# Designing an antibody Fv against a bacterial MpsC domain protein

The target is a bacterial Na+-translocating membrane potential-generating system MpsC domain-containing protein.

Target sequence: MAASDITRGQLERNLSQKLQAFYFEKIGRRPEKITCQFFDEKLAMVLERIITPSERLLLESQRPEFAYQLRNQLDIEMKPLLQAILEEILGTGVDTILINSDLRKDVSGIIAVLSNIPSIRDPESIPKVKREKVIASNNE

Starting Fv, with VH and VL each numbered sequentially: VH: EVQLVQSGAEVKKPGSSVKVSCKASGYTFTDYGMHWVRQAPGQGLEWIGEIRPLADYINYNQKFKDRATLTVDKSTSTAYMELSSLRSEDTAVYYCARGLDPTSSYTPFAIWGQGTLVTVSS VL: DIQMTQSPSSVSASVGDRVTITCKASQGSRKYRAWYQQKPGKSPKLLIYAAGNLASGVPSRFSDSGSGTDFTLTISSLQPEDFATYFCQQRLGNSFTFGGGTKVEIK

Computed backbone of the complex, before any changes:
């Protein structure tokens, strides 16, 4: 099946599911929700409920700076692994990954800069309103 | 010093397989992807595939996907390329090459092995 | 699949000449392009990557210009050690493609 046979929504769901499993495998915590948005040759992702028990223990200790240090190092180590899985899923190269995490808010943000726009059936932005609704409105 | 040292020249009969090794030294082997490229006599360069040991990720040129197998042995810092069902047109020098930067999958091929001549003839 | 056209296939030039080598790709990565030099019997050597960055030890007479689909290697003043074959490289998707090569011969 050609790479262009899937929709943006299908790709985003597949990406979210695979990344949740990936995070569980690599750091023992499945983010509760991963939201993905493509724009041009870029991918933005927001991961919610990311903190591990070890990080929470440290964050609530007398030395919470260690929780941030641990997460920072995890993010560094995750970059090449994320590059590989994203390239596999998206079928294009990943030039740059930017990761930042807010442990107290339990959120990570990821920006991936891609080599090319991923192959999908409708690479342009897909509005939430279907085209049929738009056509019906114009007929009024 | 970063080095990639490949196994020696091979002469093979059509229909057989060859496995070329590429031993890496002078850097952390698992941090970088390893590429394989071939060059037929008097011809240009042709990319075969890439293996990333850390991510357990392999990416093949579709032309070779059915016949090439890329593997690594992390304990010896050695990458391998096996090509099966050999034909006379597979006669070439086979190179391993390492990417420039471990933090980007789009790095150019900065370090090259010395090449391994594989000759396929009756 | 990327189609790459590298021209010329060969050039005969004198020491001191300006040499230009052009690559045109049917499609191209915005960020990936590279140039390699290969001398007879030797492995390829990276010259230029990521749109104009010289690899370590590469003389400043080598330069790159153009776009992701139409780009040029320039040797501003050819030296005797520049006799070699030159290859461009592009990436689209997860595939890497090399140009057919340009043999630079000293006249």
């Amino acid at each position: 099946m050609a790479a262009s046979d899937i929709t943006r929504g299908q790709l985003e769901r597949n990406l979210s599911q695979k990344l949740q499993a990936f995070y569980f495998e690599k750091i023992g915590r499945r983010p509760e929700k991963i939201t993905c948005q493509f724009f041009d040759e870029k991918l933005a992702m927001v991961l919610e409920r990311i903190i591990t028990p070890s990080e929470r223990l440290l964050l609530e200790s007398q030395r919470p700076e260690f929780a941030y240090q641990l997460r920072n190092q995890l993010d560094i180590e995750m970059k090449p692994l994320l590059q590989a899985i994203l390239e596999e899923i998206l079928g294009t190269g990943v030039d740059t990954i930017l990761i930042n995490s807010d442990l107290r808010k339990d959120v990570s943000g990821i920006i991936a800069v891609l080599s090319n726009i991923p192959s999908i059936r409708d690479p342009e932005s897909i509005p939430k309103v279907k085209r049929e609704k738009v056509i019906a409105s114009n007929n009024e | 010093e970063v080095q990639l040292v490949q196994s020696g020249a091979e002469v093979k009969k059509p229909g057989s397989s060859v496995k070329v090794s590429c031993k890496a030294s002078g850097y952390t082997f698992t941090d970088y992807g390893m590429h394989w490229v071939r060059q037929a006599p008097g011809q240009g360069l042709e990319w075969i595939g890439e293996i990333r040991p850390l991510a357990d990720y392999i990416n093949y040129n579709q032309k070779f996907k059915d016949r090439a197998t890329l593997t690594v042995d992390k304990s010896t810092s050695t990458a391998y390329m096996e090509l099966s069902s050999l034909r006379s047109e597979d006669t070439a020098v086979y190179y391993c090459a390492r990417g420039l930067d471990p933090t980007s999958s789009y790095t150019p091929f900065a370090i090259w092995g010395q090449g391994t001549l594989v000759t396929v003839s009756s | 699949d990327i189609q790459m056209t590298q021209s010329p296939s060969s050039v005969s030039a004198s020491v001191g000449d300006r040499v230009t080598i052009t690559c045109k790709a049917s499609q191209g990565s915005r960020k990936y392009r590279a140039w390699y030099q290969q001398k007879p019997g030797k492995s390829p050597k990276l010259l230029i990557y990521a749109a104009g960055n010289l690899a370590s030890g590469v003389p400043s007479r080598f330069s790159d210009s153009g776009s992701g689909t139409d780009f040029t290697l320039t040797i501003s003043s050819l030296q005797p050690e520049d006799f070699a074959t030159y290859f461009c490289q592009q990436r689209l998707g997860n595939s890497f493609t090399f140009g057919g090569g340009t043999k630079v011969e000293i006249k």

All structures and effects on binding described here are computational predictions, not laboratory observations.

## 1. VH Y57->I and VL R91->S

VH Y57 rests against target A84 and E88, while VL R91 forms a salt bridge with target E87. How do isoleucine and serine fare in their places?

Result: The pair is predicted to be deleterious. No reliable binding pose emerges. Losing either the aromatic ring or the positive charge could be responsible.

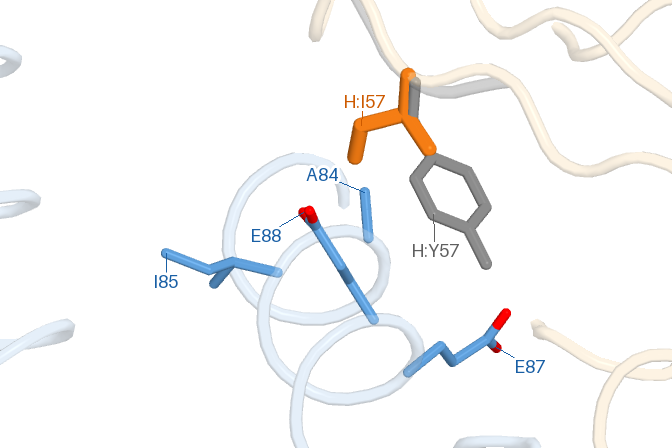
VH Y57->I is overlaid on the parent pose near target A84, E87 and E88, with the old side chain gray, the new one orange and target residues blue. Throughout, dashed lines are the polar contacts of just the one model drawn; only those that persist from model to model count as bonds in the text.

## 2. VH Y57->P

What happens if proline alone replaces VH Y57, the CDR-H2 ring lying against target A84 and E88?

Result: A strongly deleterious effect is predicted, and the Fv cannot be placed with confidence. Proline probably covers less of the target helix than tyrosine, and it may also distort the loop.

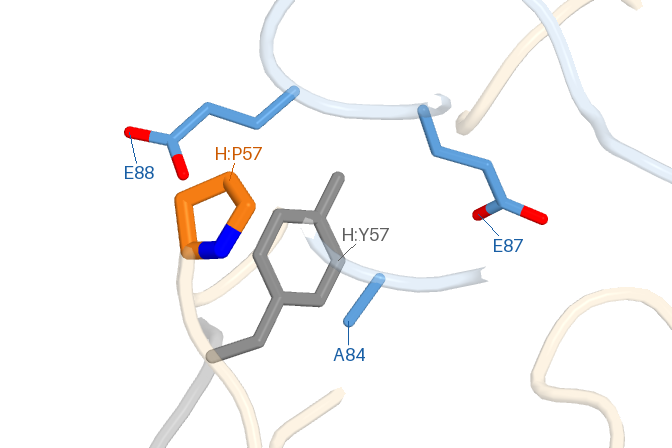
VH Y57->P is overlaid on the parent pose beside target A84, E87 and E88.

## 3. VH S105->D and VL N94->R

VH S105 hydrogen-bonds to target E87 and the V94 backbone. VL N94 bonds to the backbone of target E87 and sits against G91 and T92. What do charged replacements do?

Result: This candidate is predicted to be strongly deleterious. Its pose is uncertain, but aspartate may repel target E87, and arginine may be too long for asparagine's niche.

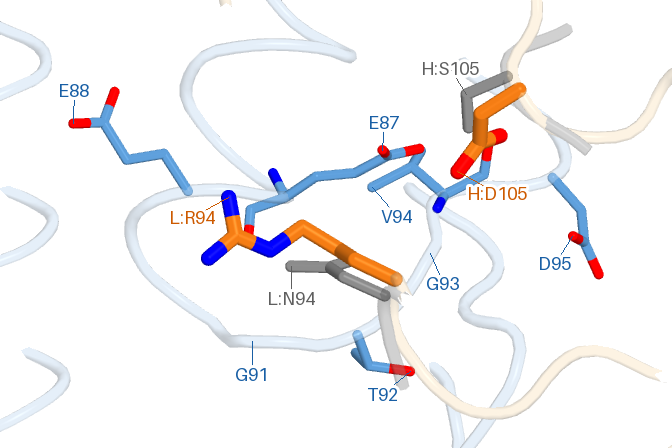
VH S105->D and VL N94->R are superimposed on the parent pose around target E87, G91, T92 and V94.

## 4. VH L54->W and VL S29->Y

VH L54 leans on target P80, and VL S29 only grazes target S115 and N116. How do large aromatic side chains compare?

Result: The prediction is strongly deleterious, with no dependable pose. Either ring might crowd the interface, though their effects cannot be separated.

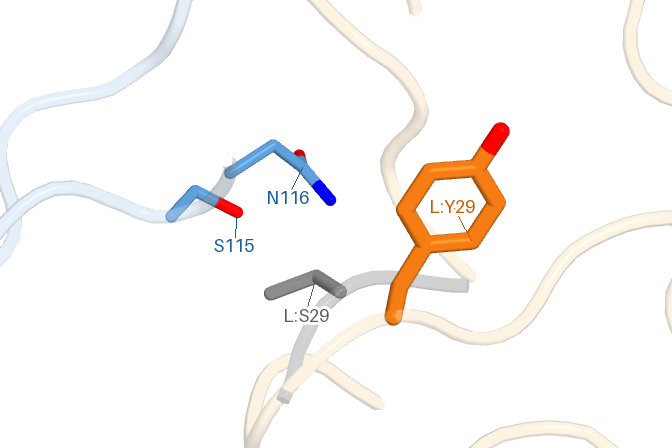
VL S29->Y is overlaid on the parent pose next to target S115 and N116.

## 5. VL R91->Y and VL L92->I

In CDR-L3, VL R91 pairs with target E87 and VL L92 contacts target N116. What follows from using tyrosine and isoleucine?

Result: Together they are predicted to be strongly deleterious. The new contacts are unresolved. As in candidate 1, the charge facing target E87 is removed, a plausible cost that neither candidate isolates.

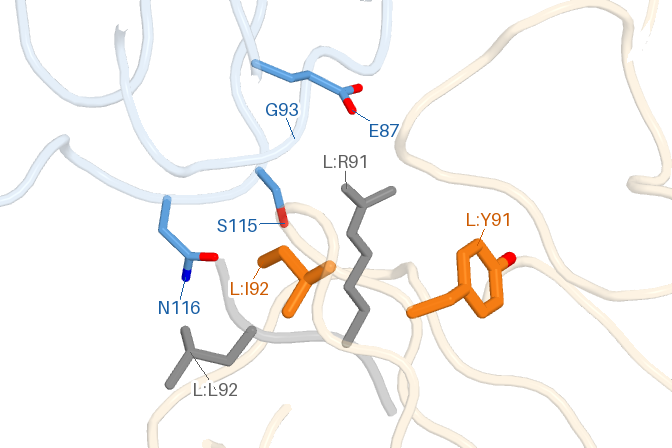
VL R91->Y and VL L92->I are placed on the parent pose near target E87, G93 and N116.

## 6. VH A55->E and VL L92->I

VH A55 lightly brushes target P80, L81 and A84. What if it becomes glutamate while VL L92, beside target N116, again becomes isoleucine?

Result: This pair is also predicted to be strongly deleterious, and it yields no trustworthy pose. A carboxylate would probably suit that nonpolar patch poorly, but the isoleucine shared with candidate 5 could also be to blame.

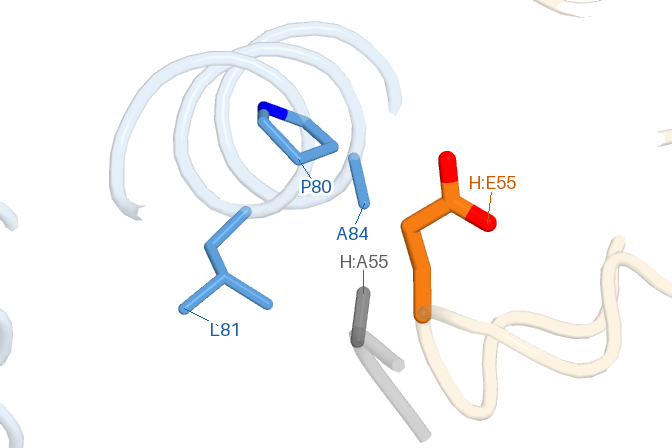
VH A55->E is shown with target P80, L81 and A84.

## 7. VH S105->L and VH Y106->L

In CDR-H3, VH S105 hydrogen-bonds to target E87 and V94, while VH Y106 lies against target D95. How does leucine do at both positions?

Result: The changes are predicted to be strongly deleterious. The Fv has no convincing placement. Leucine's side chain cannot form hydrogen bonds, so it may leave polar target groups covered but unpartnered.

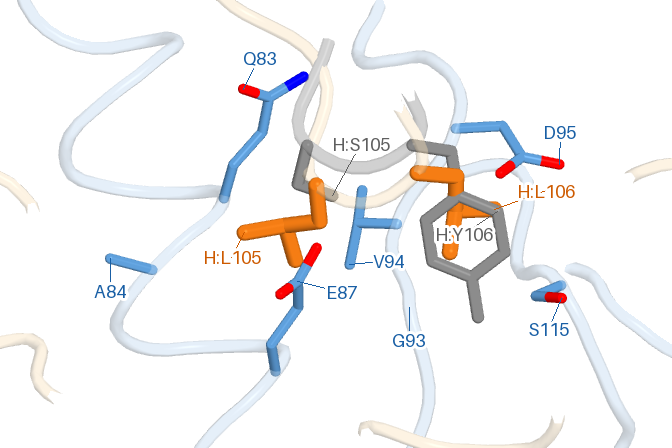
VH S105->L and VH Y106->L are overlaid on the parent pose near target E87, V94 and D95.

## 8. VL G93->T

VL G93 hydrogen-bonds through its backbone to target N116. What does adding a threonine side chain do?

Result: This single change is predicted to be strongly deleterious, so the starting Fv remains the parent sequence. No reliable pose is available, but the loop may need glycine's small size or its freedom to adopt unusual backbone angles.

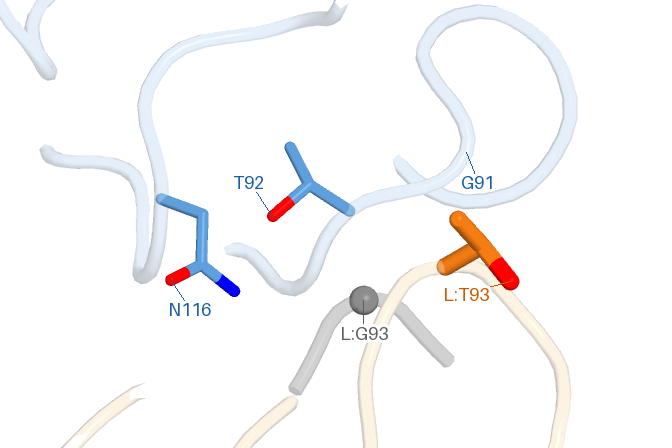
VL G93->T appears with target G91, T92 and N116.

## 9. VL G28->K and VL K31->Y

In CDR-L1, the backbone of VL G28 bonds to target N116, and VL K31 scarcely reaches target D95 and V113. How do lysine and tyrosine, respectively, compare?

Result: The pair is predicted to be beneficial, and this candidate becomes the parent sequence. VL K28 keeps the backbone bond, though it sits near the similarly charged target R131. VL Y31 settles against target D95, V113 and L114. Elsewhere, VL R91 gains contact with target G93, while VL L92 loses target N116. The added packing might help, but neither change can be credited alone.

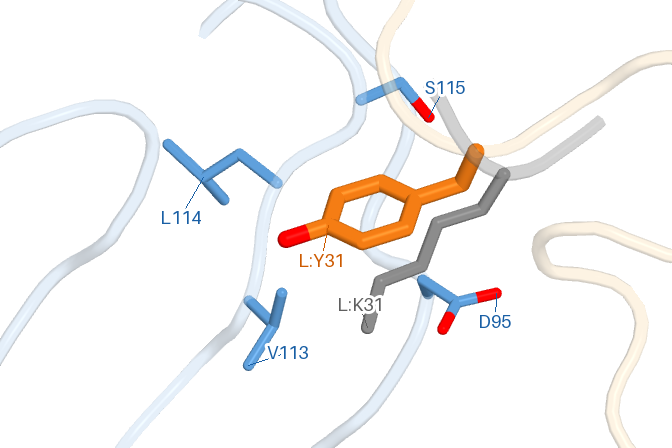
VL K31->Y is shown beside target D95, V113 and L114.

## 10. VH T103->K and VH Y106->T

VH T103 just brushes target Q83, and VH Y106 rests on target D95. What happens with lysine at the first position and threonine at the second?

Result: A beneficial effect is predicted, and both changes enter the parent sequence. VH K103 forms a salt bridge with target E77, and VH T106 hydrogen-bonds to the target V94 backbone. These polar contacts may outweigh the loss of VH S105 packing against target Q83 and of a VL N94 bond to the target T92 backbone.

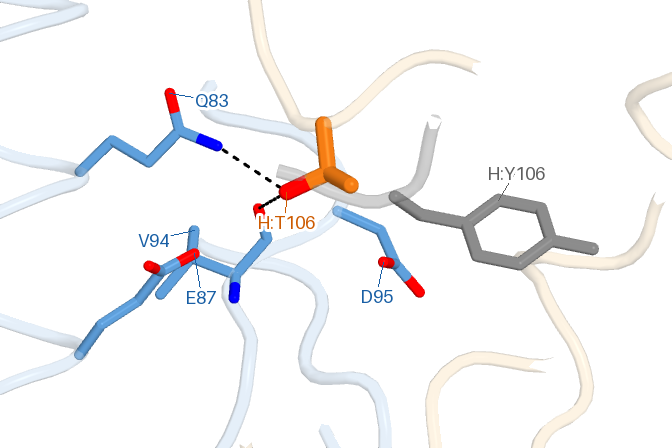
VH Y106->T is shown among target Q83, E87, V94 and D95.

## 11. VH K103->M

VH K103 now pairs with target E77. How does methionine, similarly long but uncharged, compare?

Result: The swap is predicted to be deleterious. Methionine only skims target P80 and Q83. Although VH S105 regains target Q83 and VH T106 bonds to target D95, this apparently does not make up for the lost salt bridge.

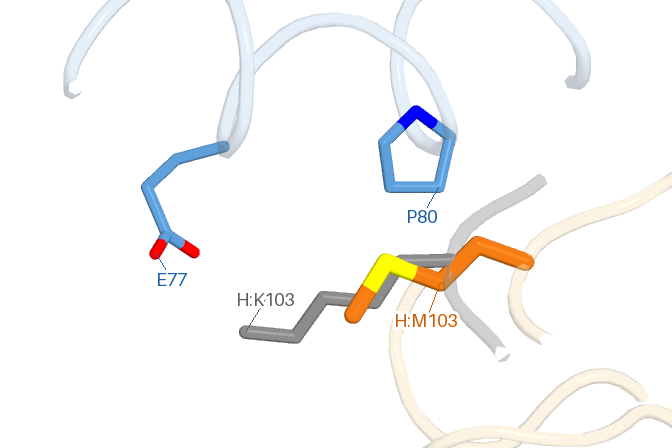
VH K103->M appears with target E77 and P80.

## 12. VH S105->R and VH T106->V

In the parent sequence, VH S105 and VH T106 hydrogen-bond to the target backbone at D95 and V94, respectively. What do arginine and valine do here?

Result: They are predicted to be strongly deleterious, leaving the pose undetermined. Both hydroxyl groups disappear and arginine adds bulk, so, as in candidate 7, a close polar fit may be disrupted.

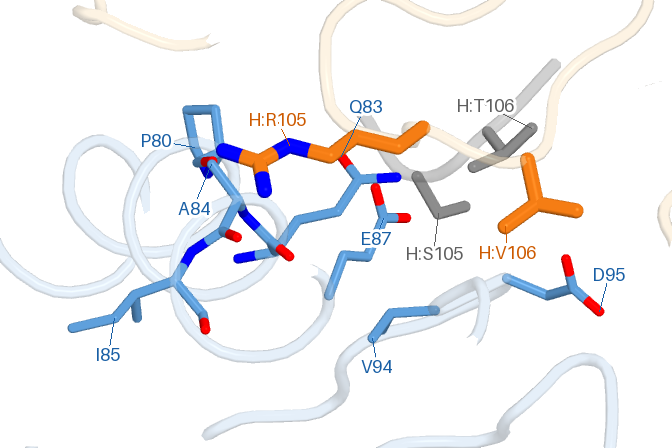
VH S105->R and VH T106->V are overlaid on the parent pose near target Q83, E87, V94 and D95.

## 13. VH K103->Y and VL N94->H

VH K103 bridges to target E77, while VL N94 contacts target G91 and T92 and bonds to the target G93 backbone. What if both become aromatic?

Result: The predicted effect is strongly deleterious. VH Y103 lies against target P80, and VL H94 against target E87 and G91. Packing seems a poor substitute for the salt bridge and backbone bond, though each change's share is unknown.

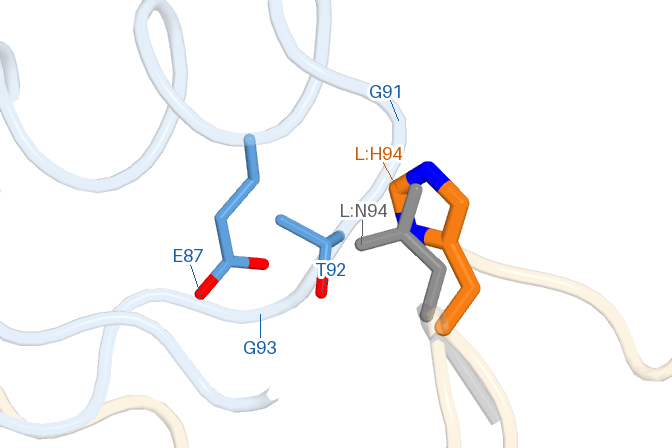
VL N94->H is shown with target E87, G91, T92 and G93.

## 14. VL Y31->K

VL Y31 now hydrogen-bonds to target E41 and K42 and lies against target E41, D95 and V113. What does returning to lysine do?

Result: The reversal is predicted to be beneficial and is carried forward. Lysine makes only glancing contact with target D95. VL N94 regains its bond to the target T92 backbone, but VH T106 loses its bond to target V94, and VL G93 its bonds to target G93 and N116. These contacts do not explain the gain. The outcome hints that VL K28 was the useful change in candidate 9, although CDR-H3 has changed since.

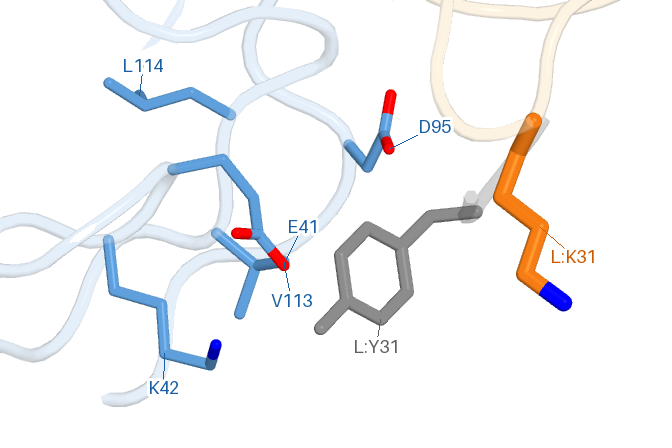
VL Y31->K appears beside target E41, K42, D95 and V113.

## 15. VH L54->Q

VH L54 sits against target P80. How does polar glutamine fare there?

Result: It is predicted to be deleterious. Glutamine still contacts target P80, and the VH K103 backbone gains a hydrogen bond to target Q83. Proline's nonpolar ring probably pairs better with leucine than with an amide.

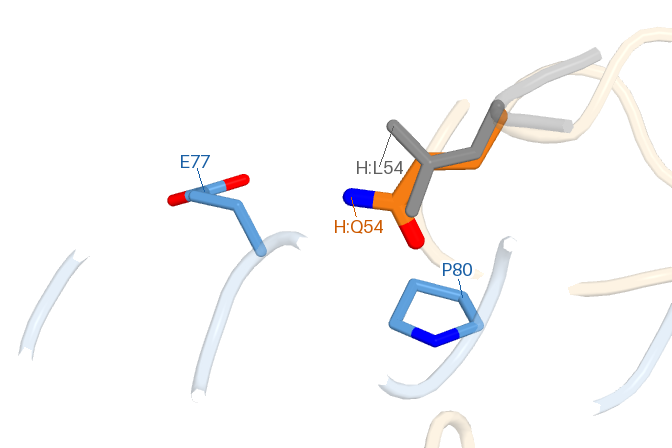
VH L54->Q is shown with target E77 and P80.

## 16. VH A55->P and VL N94->L

VH A55 now contacts target L81. VL N94 bonds to the target backbone at E87 and T92 and rests against G91 and T92. What do proline and leucine do in their places?

Result: This candidate is predicted to be strongly deleterious and is not kept. VH P55 meets target L81 and A84, while VL L94 meets target E87, G91 and T92 without hydrogen bonding. VL G93 recovers its bonds to target G93 and N116, but VH L54 loses target P80 and VL K28 loses target N116. Asparagine's missing bonds or a shifted CDR-H2 could explain the cost.

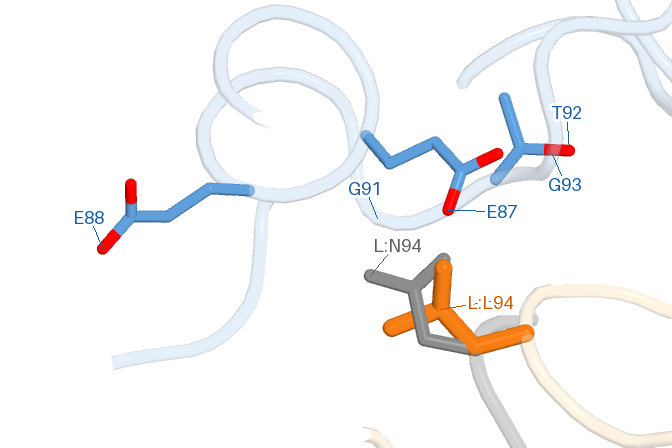
VL N94->L appears with target E87, G91 and T92.

## What this target wants from a binder

Candidate 14 is the best overall, differing from the start by VH T103->K, VH Y106->T and VL G28->K. It is predicted to be a large improvement, with moderate confidence in the modelled interface.

Final sequence: VH: EVQLVQSGAEVKKPGSSVKVSCKASGYTFTDYGMHWVRQAPGQGLEWIGEIRPLADYINYNQKFKDRATLTVDKSTSTAYMELSSLRSEDTAVYYCARGLDPKSSTTPFAIWGQGTLVTVSS VL: DIQMTQSPSSVSASVGDRVTITCKASQKSRKYRAWYQQKPGKSPKLLIYAAGNLASGVPSRFSDSGSGTDFTLTISSLQPEDFATYFCQQRLGNSFTFGGGTKVEIK

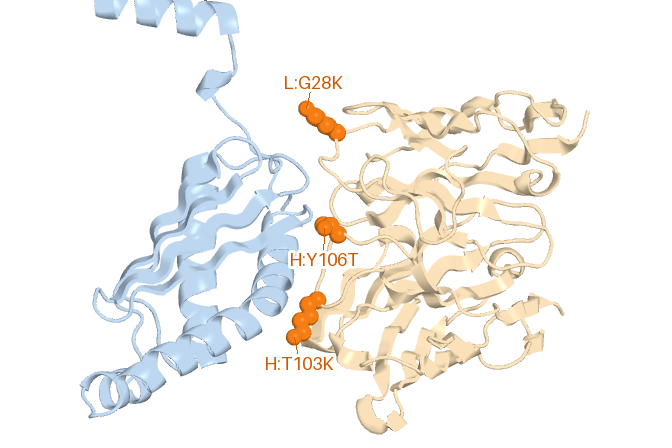
The final complex has the target in pale blue and the Fv in pale orange, with side chains that differ from the start as orange spheres.

The predictions favor a polar core around target E87 and the loop from G91 to V94. VH R52 and VL R91 supply positive charge to that glutamate, although the like-charged VH E50 lies close by. Compact hydrogen-bonding side chains complete the core: VH S105, VL N94 and VH T106, which bonds to target D95 in the final model.

Along the target helix, the preference is for nonpolar and aromatic packing, with VH L54 on target P80, small VH A55 on target L81, and VH Y57 on target A84 and E88. In CDR-L1, VL R30 pairs with target E41, the VL K28 backbone bonds to target N116, and lysine is favored at VL 31 despite tyrosine's broader contact. Lysine is also favored at VH 103, although its salt bridge to target E77 is not seen in the final model.

The predictions argue most directly against proline at VH 57, glutamine at VH 54, methionine at VH 103 and threonine in place of VL G93. Paired changes also suggest keeping the charge of VL R91 and avoiding bulky, hydrophobic or charged replacements for VH S105 and VL N94.